# Nanobody substitutions at the surface of an archaeal Trm112 family protein

The nanobody covered a surface of its target, an archaeal Trm112 family protein, that was built mostly from loops, with helical segments alongside. Leucine, isoleucine and proline side chains shared this surface with polar and charged residues. All structures and binding outcomes described here were computed from predicted interfaces, and none was measured.

Target sequence: MKRRLMEILACPIDKHYPLDLLVFEEKEEIVEGLLVCSECDRWYPISDEIPQLLPDDLRESMEDLRWLAKWKERVPERVLTSGKPFSLK

Starting nanobody: QVQLQESGGGLVQPGGSLRLSCAASGFTISYSLMYWVRQAPEKGLEWVSTINFDGSRTYYKDSVKGRFTVSRDNAKNTLYLQMNSLKPEDAAQYYCAAMAYYLGIADFYRGQGTQVTVSS

Predicted starting complex, target first:
Amino acid sequence: MKRRLMEILACPIDKHYPLDLLVFEEKEEIVEGLLVCSECDRWYPISDEIPQLLPDDLRESMEDLRWLAKWKERVPERVLTSGKPFSLK
Amino acid sequence: QVQLQESGGGLVQPGGSLRLSCAASGFTISYSLMYWVRQAPEKGLEWVSTINFDGSRTYYKDSVKGRFTVSRDNAKNTLYLQMNSLKPEDAAQYYCAAMAYYLGIADFYRGQGTQVTVSS
């Protein structure tokens, strides 16, 4: 994901802009990271350079929880425990 | 006014191929993340594939990786899914979806779907 995309990306649920960005891995582009909506606390992974900005009915809890567990040392505690649509606790 | 129209579904034997198309109108896909999702009978929606704005990056559900190829033609405002080596478990209603960005606003659109049936 190119950093300039943050200029247009908004929460697919509440339309909030801008999203908060955390970068976990970056080469020429952001490879892995986290997008967070500060209004509704929804989170969205950036996986393999693609921001996965899916609405709730397309989110799969098993895949989401696996991703959070993979990055739990980097994901903020608020997202891990009370992030939406799914959290670790 | 905004419309996503899927086509190219049908009945195919196991191991066969289909190419799905999704024609967009009322917005340009050039500023959209594009998705393929599917729904088997009595199941929830399942994400299949994502393609970024210019088509330089694609991402696939593990069960279709190596068999399916997503592509886009922004000049024709059309998204494609090439499905090869089809299996009975691929049978579903396939939907095109878009996360469209313009004027600082994000909107999610989904089409009516096209049916893919895999049987001998």
């Amino acid at each position: 994901m190119k950093r300039r995309l943050m200029e247009i990306l908004a929460c697919p649920i509440d339309k909030h802009y801008p999203l908060d960005l955390l970068v976990f891995e970056e080469k020429e582009e952001i490879v892995e990271g986290l997008l967070v909506c500060s209004e509704c606390d929804r989170w969205y992974p950036i996986s393999d350079e693609i921001p996965q900005l899916l609405p709730d009915d397309l989110r799969e809890s098993m895949e989401d929880l696996r991703w959070l567990a993979k990055w739990k040392e980097r994901v903020p505690e608020r997202v891990l425990t009370s992030g939406k649509p799914f959290s670790l606790k | 006014q905004v419309q996503l129209q899927e086509s190219g579904g049908g009945l195919v034997q196991p191991g066969g191929s289909l190419r799905l198309s999704c024609a967009a109108s009322g917005f340009t896909i050039s500023y959209s993340l594009m998705y393929w999702v599917r729904q088997a009978p009595e199941k929830g929606l399942e994400w299949v594939s994502t393609i970024n704005f210019d088509g330089s990056r694609t991402y696939y559900k593990d069960s279709v990786k190596g068999r399916f190829t997503v592509s886009r033609d922004n000049a024709k405002n059309t998204l494609y899914l090439q499905m090869n080596s089809l299996k009975p478990e691929d049978a579903a209603q396939y939907y095109c979806a878009a996360m469209a960005y313009y004027l600082g606003i994000a909107d999610f659109y989904r089409g009516q779907g096209t049916q893919v049936t895999v049987s001998s």

Residues are numbered sequentially along each chain, without an antibody numbering scheme. Each round made one substitution in the nanobody and compared the variant with the parent, meaning the best design up to that point.

## Round 1: R57E

R57E, in CDR2, was predicted to be harmful. Arg57 had rested against target Glu49 and Ile50 and formed a salt bridge with Glu49. The variant could not be placed reliably on the target, plausibly because glutamate turned that attraction into repulsion.

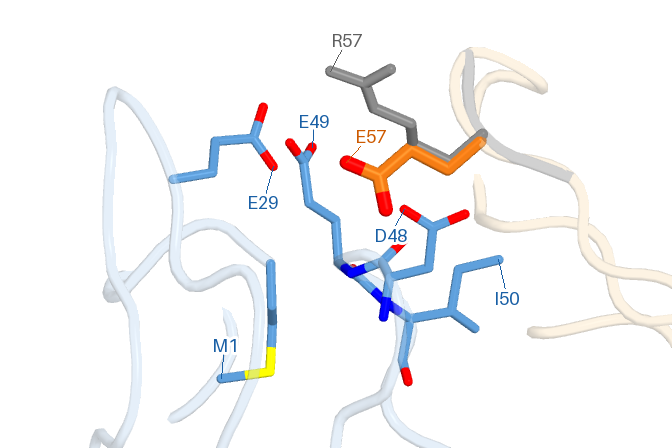
R57E laid onto the parent's pose near target Asp48, Glu49 and Ile50, with the old side chain gray, the new one orange and target residues blue. In every panel, a dashed line is a polar contact in that particular model; the text counts only contacts that most of the models share.

## Round 2: Y35K

Y35K, in CDR1, made the nanobody less likely to bind, by the model. Tyr35 had hydrogen-bonded to the backbone of target Leu53 and lain against target Leu54. With lysine, no dependable binding arrangement emerged. A flexible, charged chain was probably a poor substitute for a ring that both covers a leucine and positions a hydroxyl.

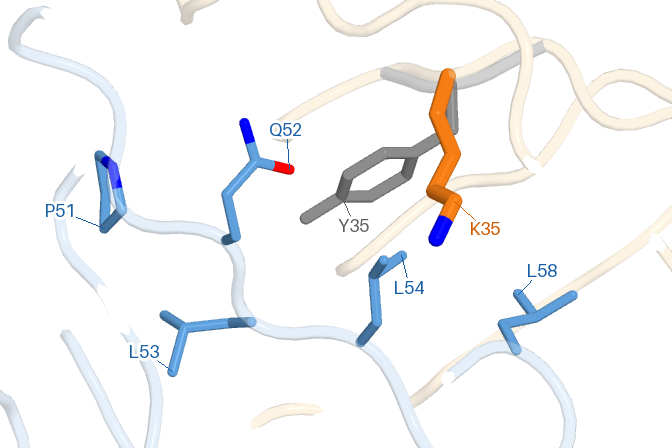
Y35K laid onto the parent's pose near target Gln52, Leu53 and Leu54.

## Round 3: Y101N

In CDR3, Y101N was predicted to be harmless but no improvement, so the parent stayed. Tyr101 had touched target Ile8 and Leu9, whereas asparagine made no consistent contact. The contacts did not explain why that loss cost so little.

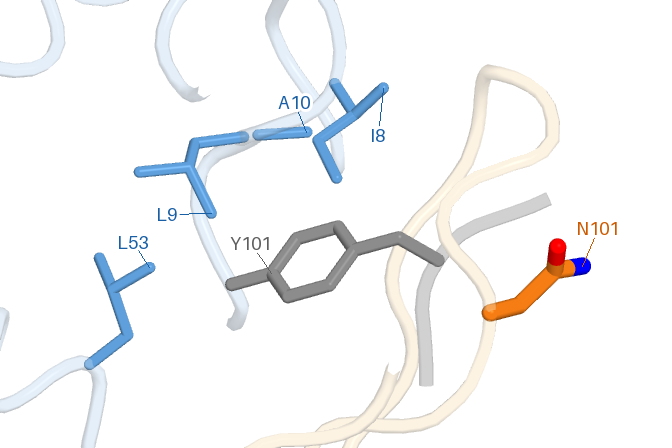
Y101N with target Ile8, Leu9, Ala10 and Leu53.

## Round 4: F53I

The model rated F53I, in CDR2, about as likely to bind as the parent, and it was not adopted. Phe53 had contacted Leu5 and Ile8 on a target helix, while isoleucine reached only Leu5. A smaller nonpolar side chain apparently sufficed for this patch.

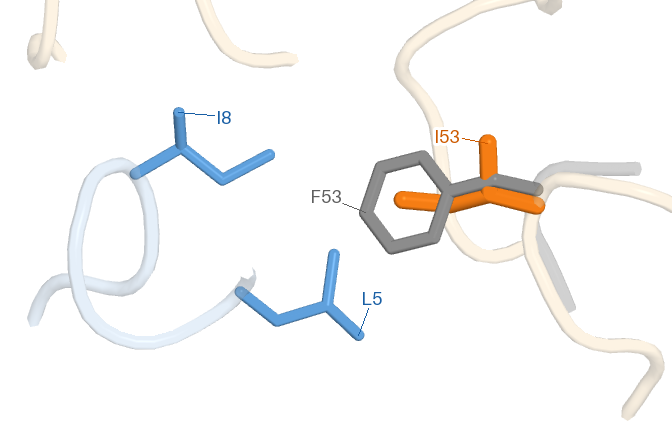
F53I beside target Leu5 and Ile8.

## Round 5: Y101L

Y101L left the nanobody less likely to bind, by the model. The ring that had met target Ile8 and Leu9 was gone, and the variant's placement was uncertain. Because asparagine had been tolerated here and leucine was not, hydrophobicity alone could not account for the result.

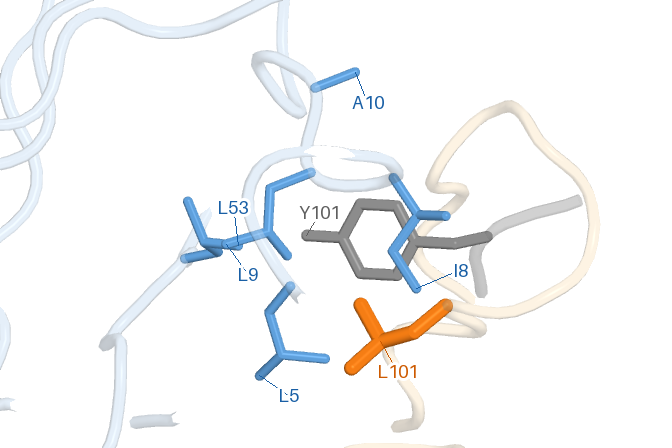
Y101L with target Leu5, Ile8, Leu9, Ala10 and Leu53.

## Round 6: F108I

A harmful effect was predicted for F108I, in CDR3. Phe108 had sat against target Pro55 and Leu58, and the variant had no well-defined bound position. Aromatic rings stack well on proline, and the shorter, branched isoleucine probably could not offer the same broad face.

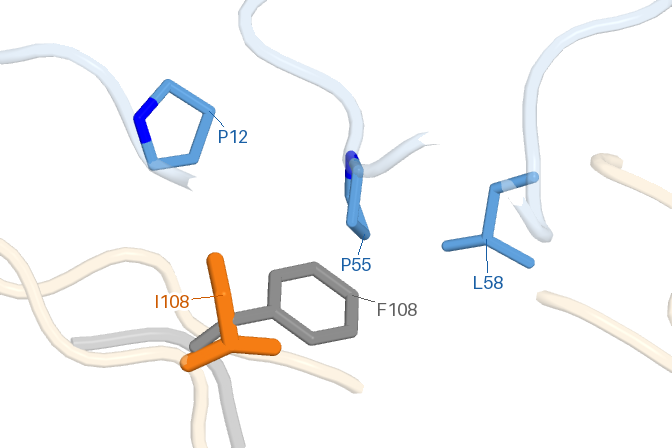
F108I near target Pro12, Pro55 and Leu58.

## Round 7: G104A

G104A, in CDR3, was predicted to be helpful, and this variant became the parent. Neither glycine nor alanine made a steady target contact at this stage. Elsewhere, binder Leu33 gained contact with target Leu53, and binder Trp47 gained a backbone hydrogen bond to target Glu60. Alanine restricts backbone motion more than glycine does, so it may have acted indirectly by steadying the loop.

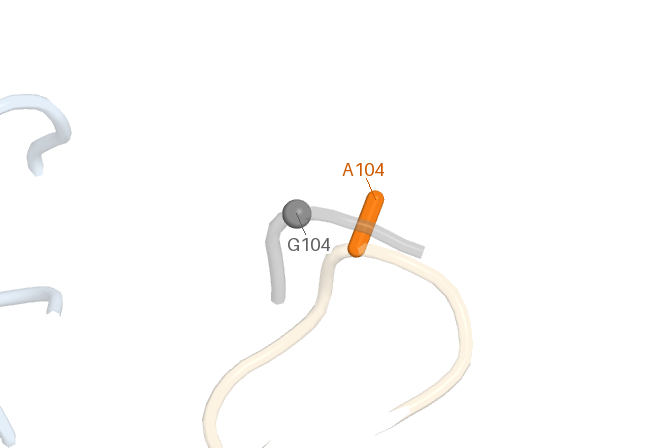
G104A, with no target residue close enough to be drawn.

## Round 8: F53H

With F53H, the nanobody was far less likely to bind than its new parent, by the model. Phe53 had covered target Leu5 and Ile8, but the histidine variant could not be positioned with confidence. Given the earlier tolerance of isoleucine, this suggested that nonpolar character mattered more here than having a ring.

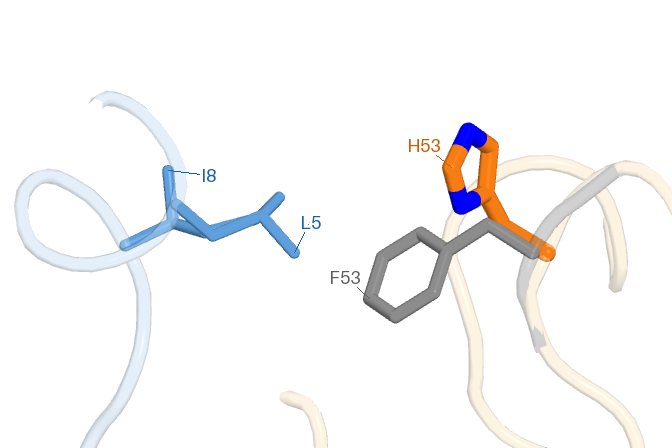
F53H laid onto the parent's pose beside target Leu5 and Ile8.

## Round 9: F108V

The prediction for F108V was strongly harmful. It removed the ring lying against target Pro55 and Leu58, and no reliable complex resulted. Valine is branched like isoleucine but smaller still, so it probably could not span those two residues.

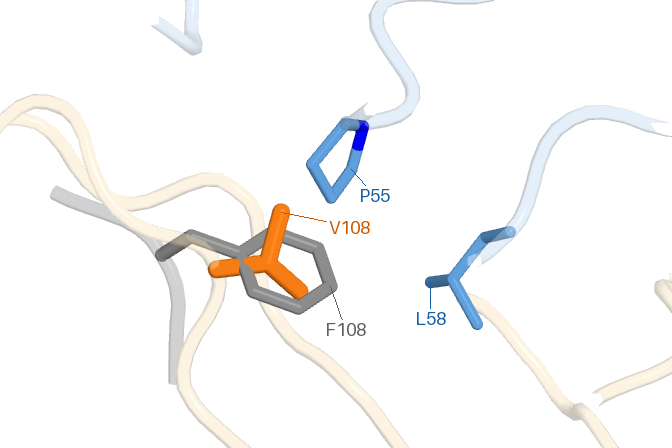
F108V laid onto the parent's pose beside target Pro55 and Leu58.

## Round 10: F108I

F108I, now made in the parent carrying Ala104, was predicted to be very harmful. Placement again became uncertain without the phenylalanine on target Pro55 and Leu58. The penalty thus appeared in both backgrounds, supporting the inference that this patch suits a large, flat side chain.

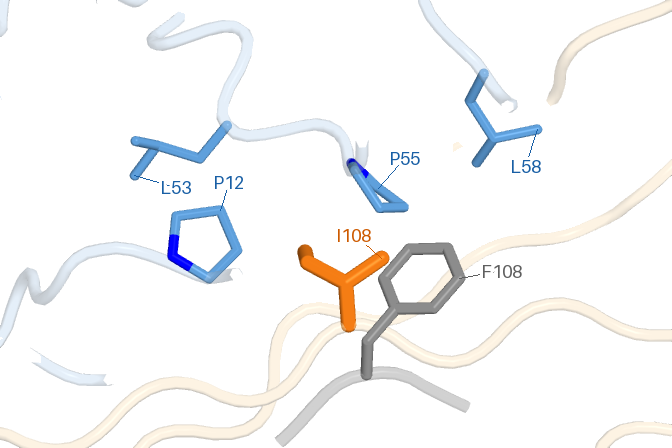
F108I with target Pro12, Leu53, Pro55 and Leu58.

## Round 11: M99I

By the model, M99I in CDR3 made binding less likely. Met99 had leaned on target Pro12, whereas the variant lacked a trustworthy bound arrangement. Both side chains are nonpolar, so methionine's length and flexibility may have given it a reach that isoleucine lacked.

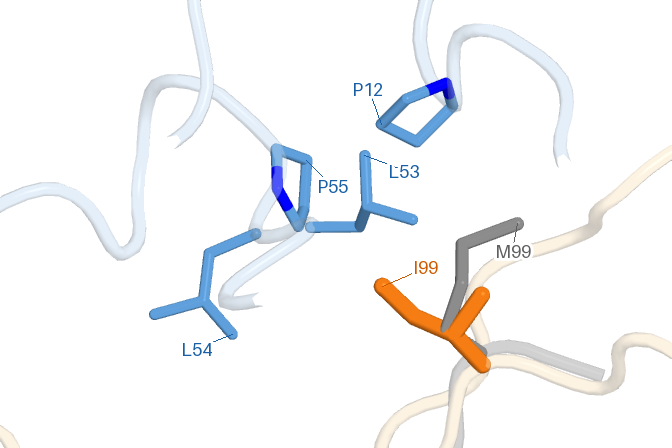
M99I near target Pro12, Leu53, Leu54 and Pro55.

## Round 12: R57K

R57K was predicted to be neutral, and the parent kept arginine. Lysine preserved both the packing against target Glu49 and Ile50 and the salt bridge to Glu49. Together with R57E, this pointed to positive charge as the useful property at this position.

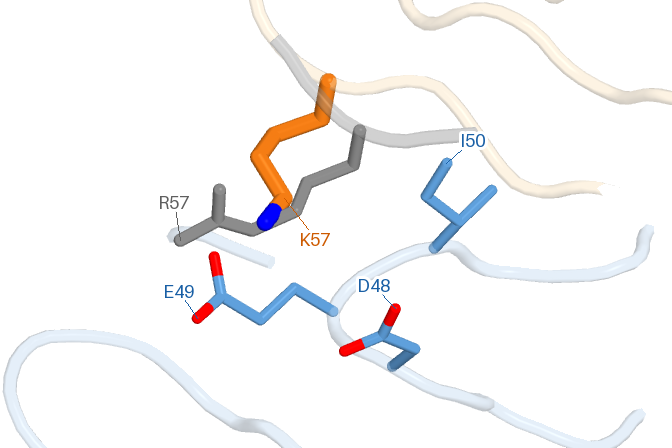
R57K beside target Asp48, Glu49 and Ile50.

## Round 13: Y101F

Y101F made the nanobody far more likely to bind, by the model, and was carried forward. In this parent, Tyr101 had contacted target Ile8, Leu9, Ala10 and Leu53 and hydrogen-bonded to the Ala10 backbone. Phenylalanine kept all that packing without the hydrogen bond. A salt bridge between binder Arg110 and target Asp57 also disappeared.

The lost bonds did not explain the gain, although burying a hydroxyl among nonpolar residues may have cost more than its hydrogen bond repaid. Such a cost could have offset the benefit of tyrosine's ring, leaving it level with asparagine, while leucine may have had an unsuitable shape.

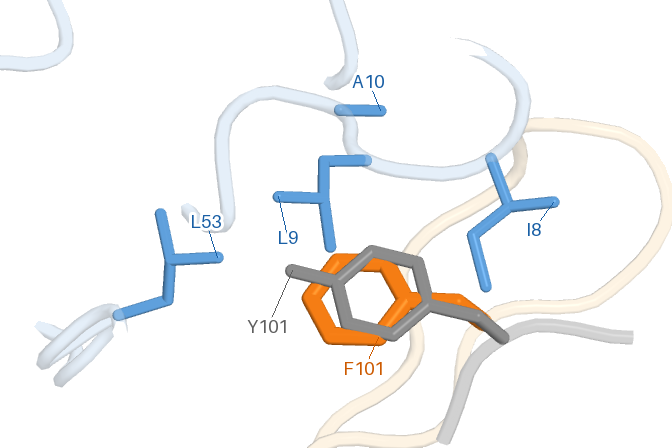
Y101F with target Ile8, Leu9, Ala10 and Leu53.

## Round 14: Y59L

The CDR2 substitution Y59L was predicted to be helpful and joined Ala104 and Phe101 in the parent. Tyr59 had touched target Ser47 and Gln52. Leucine kept both contacts and also met target Ile50, an added nonpolar pairing that may have accounted for the improvement.

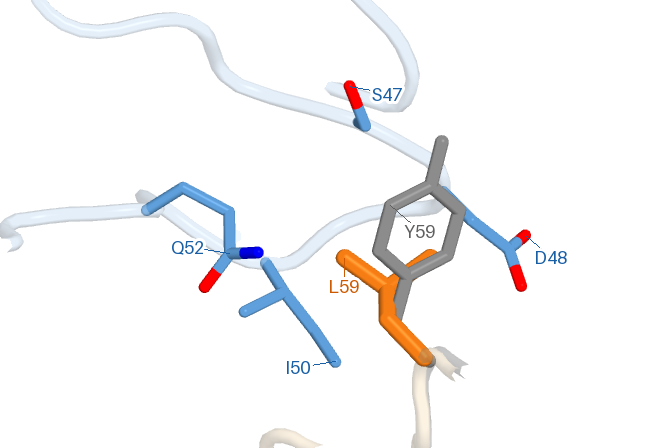
Y59L near target Ser47, Asp48, Ile50 and Gln52.

## Round 15: D107R

Binding was far less likely with D107R, in CDR3, according to the model. Asp107 had formed a salt bridge with target Lys15 in the starting design but only grazed it in this parent. Arginine found no lasting target contact. Repulsion from Lys15 or a disturbed loop could have contributed, since losing so faint a contact hardly explained so large an effect.

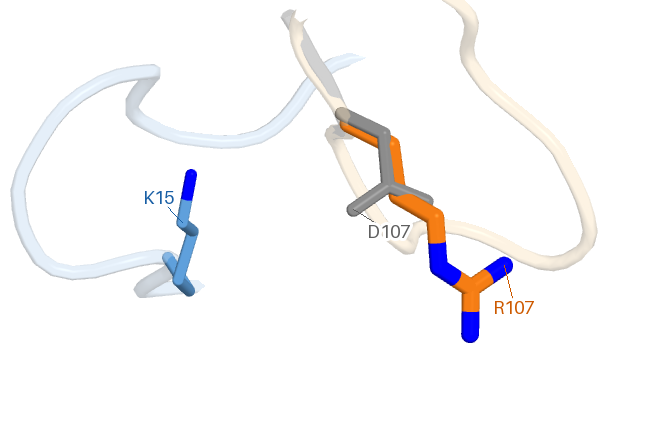
D107R beside target Lys15.

## Round 16: A100N

A100N, in CDR3, was predicted to be helpful and was retained. Neither alanine nor asparagine touched the target consistently, so the contacts offered no explanation. An effect on the loop's own conformation was one possibility.

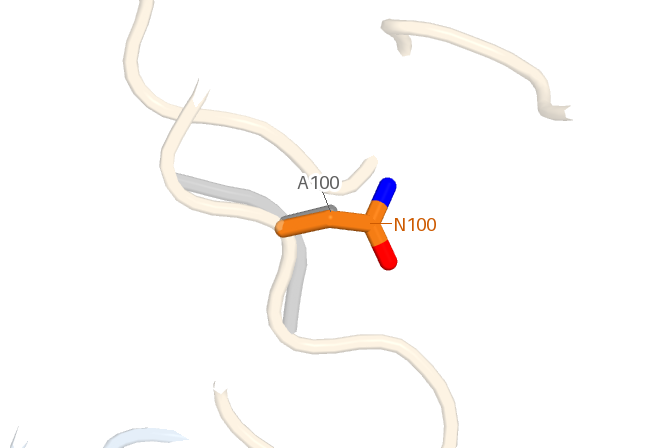
A100N, with no target residue near enough to be drawn.

## Y59L + A100N + Y101F + G104A

The best design overall carried Y59L + A100N + Y101F + G104A. By the model, it was far more likely to bind than the starting nanobody, and its interface was predicted with confidence.

Final nanobody: QVQLQESGGGLVQPGGSLRLSCAASGFTISYSLMYWVRQAPEKGLEWVSTINFDGSRTLYKDSVKGRFTVSRDNAKNTLYLQMNSLKPEDAAQYYCAAMNFYLAIADFYRGQGTQVTVSS

In this complex, binder Ala104 lay against target Ile8 and Tyr17, contacts it had lacked when first introduced. Binder Leu59 touched target Ile50 and Gln52, while binder Phe53 reached only target Leu5.

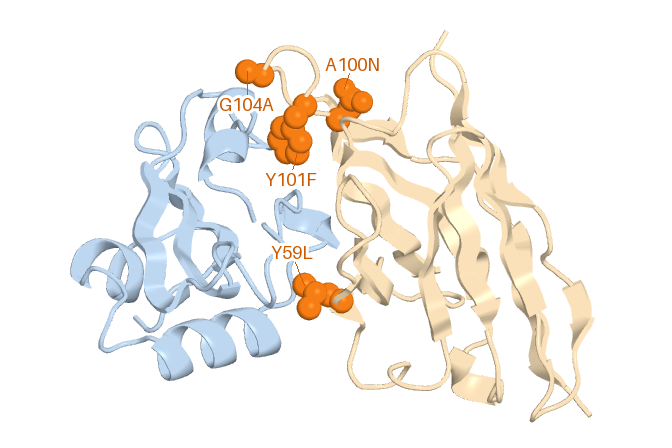
The whole final complex, with the target pale blue, the binder pale orange and the side chains that differ from the start as orange spheres.

## What the predictions favored

The predictions favored close-fitting nonpolar side chains over the target's exposed hydrophobic residues. In CDR3, these were Phe101 against target Ile8, Leu9, Ala10 and Leu53, Phe108 against target Pro55 and Leu58, and Met99 against target Pro12 and Pro55. In CDR2, leucine suited position 59, and position 53 accepted phenylalanine or isoleucine. Framework residues Val37, Leu45 and Trp47 added cover over target Leu54 and Leu58, although they were never varied.

Around this core, the model preferred Tyr35 bonding to the backbone of target Leu53, arginine or lysine at position 57 facing target Glu49, and aspartate over arginine at position 107. It also favored Ala104 and Asn100 in CDR3, possibly through loop shape.

The predictions argued against reversing the charge at binder position 57 or 107, placing lysine at 35 or histidine at 53, and using branched aliphatic side chains at 99, 101 or 108. At those last three positions, shape appeared to matter as well as hydrophobicity.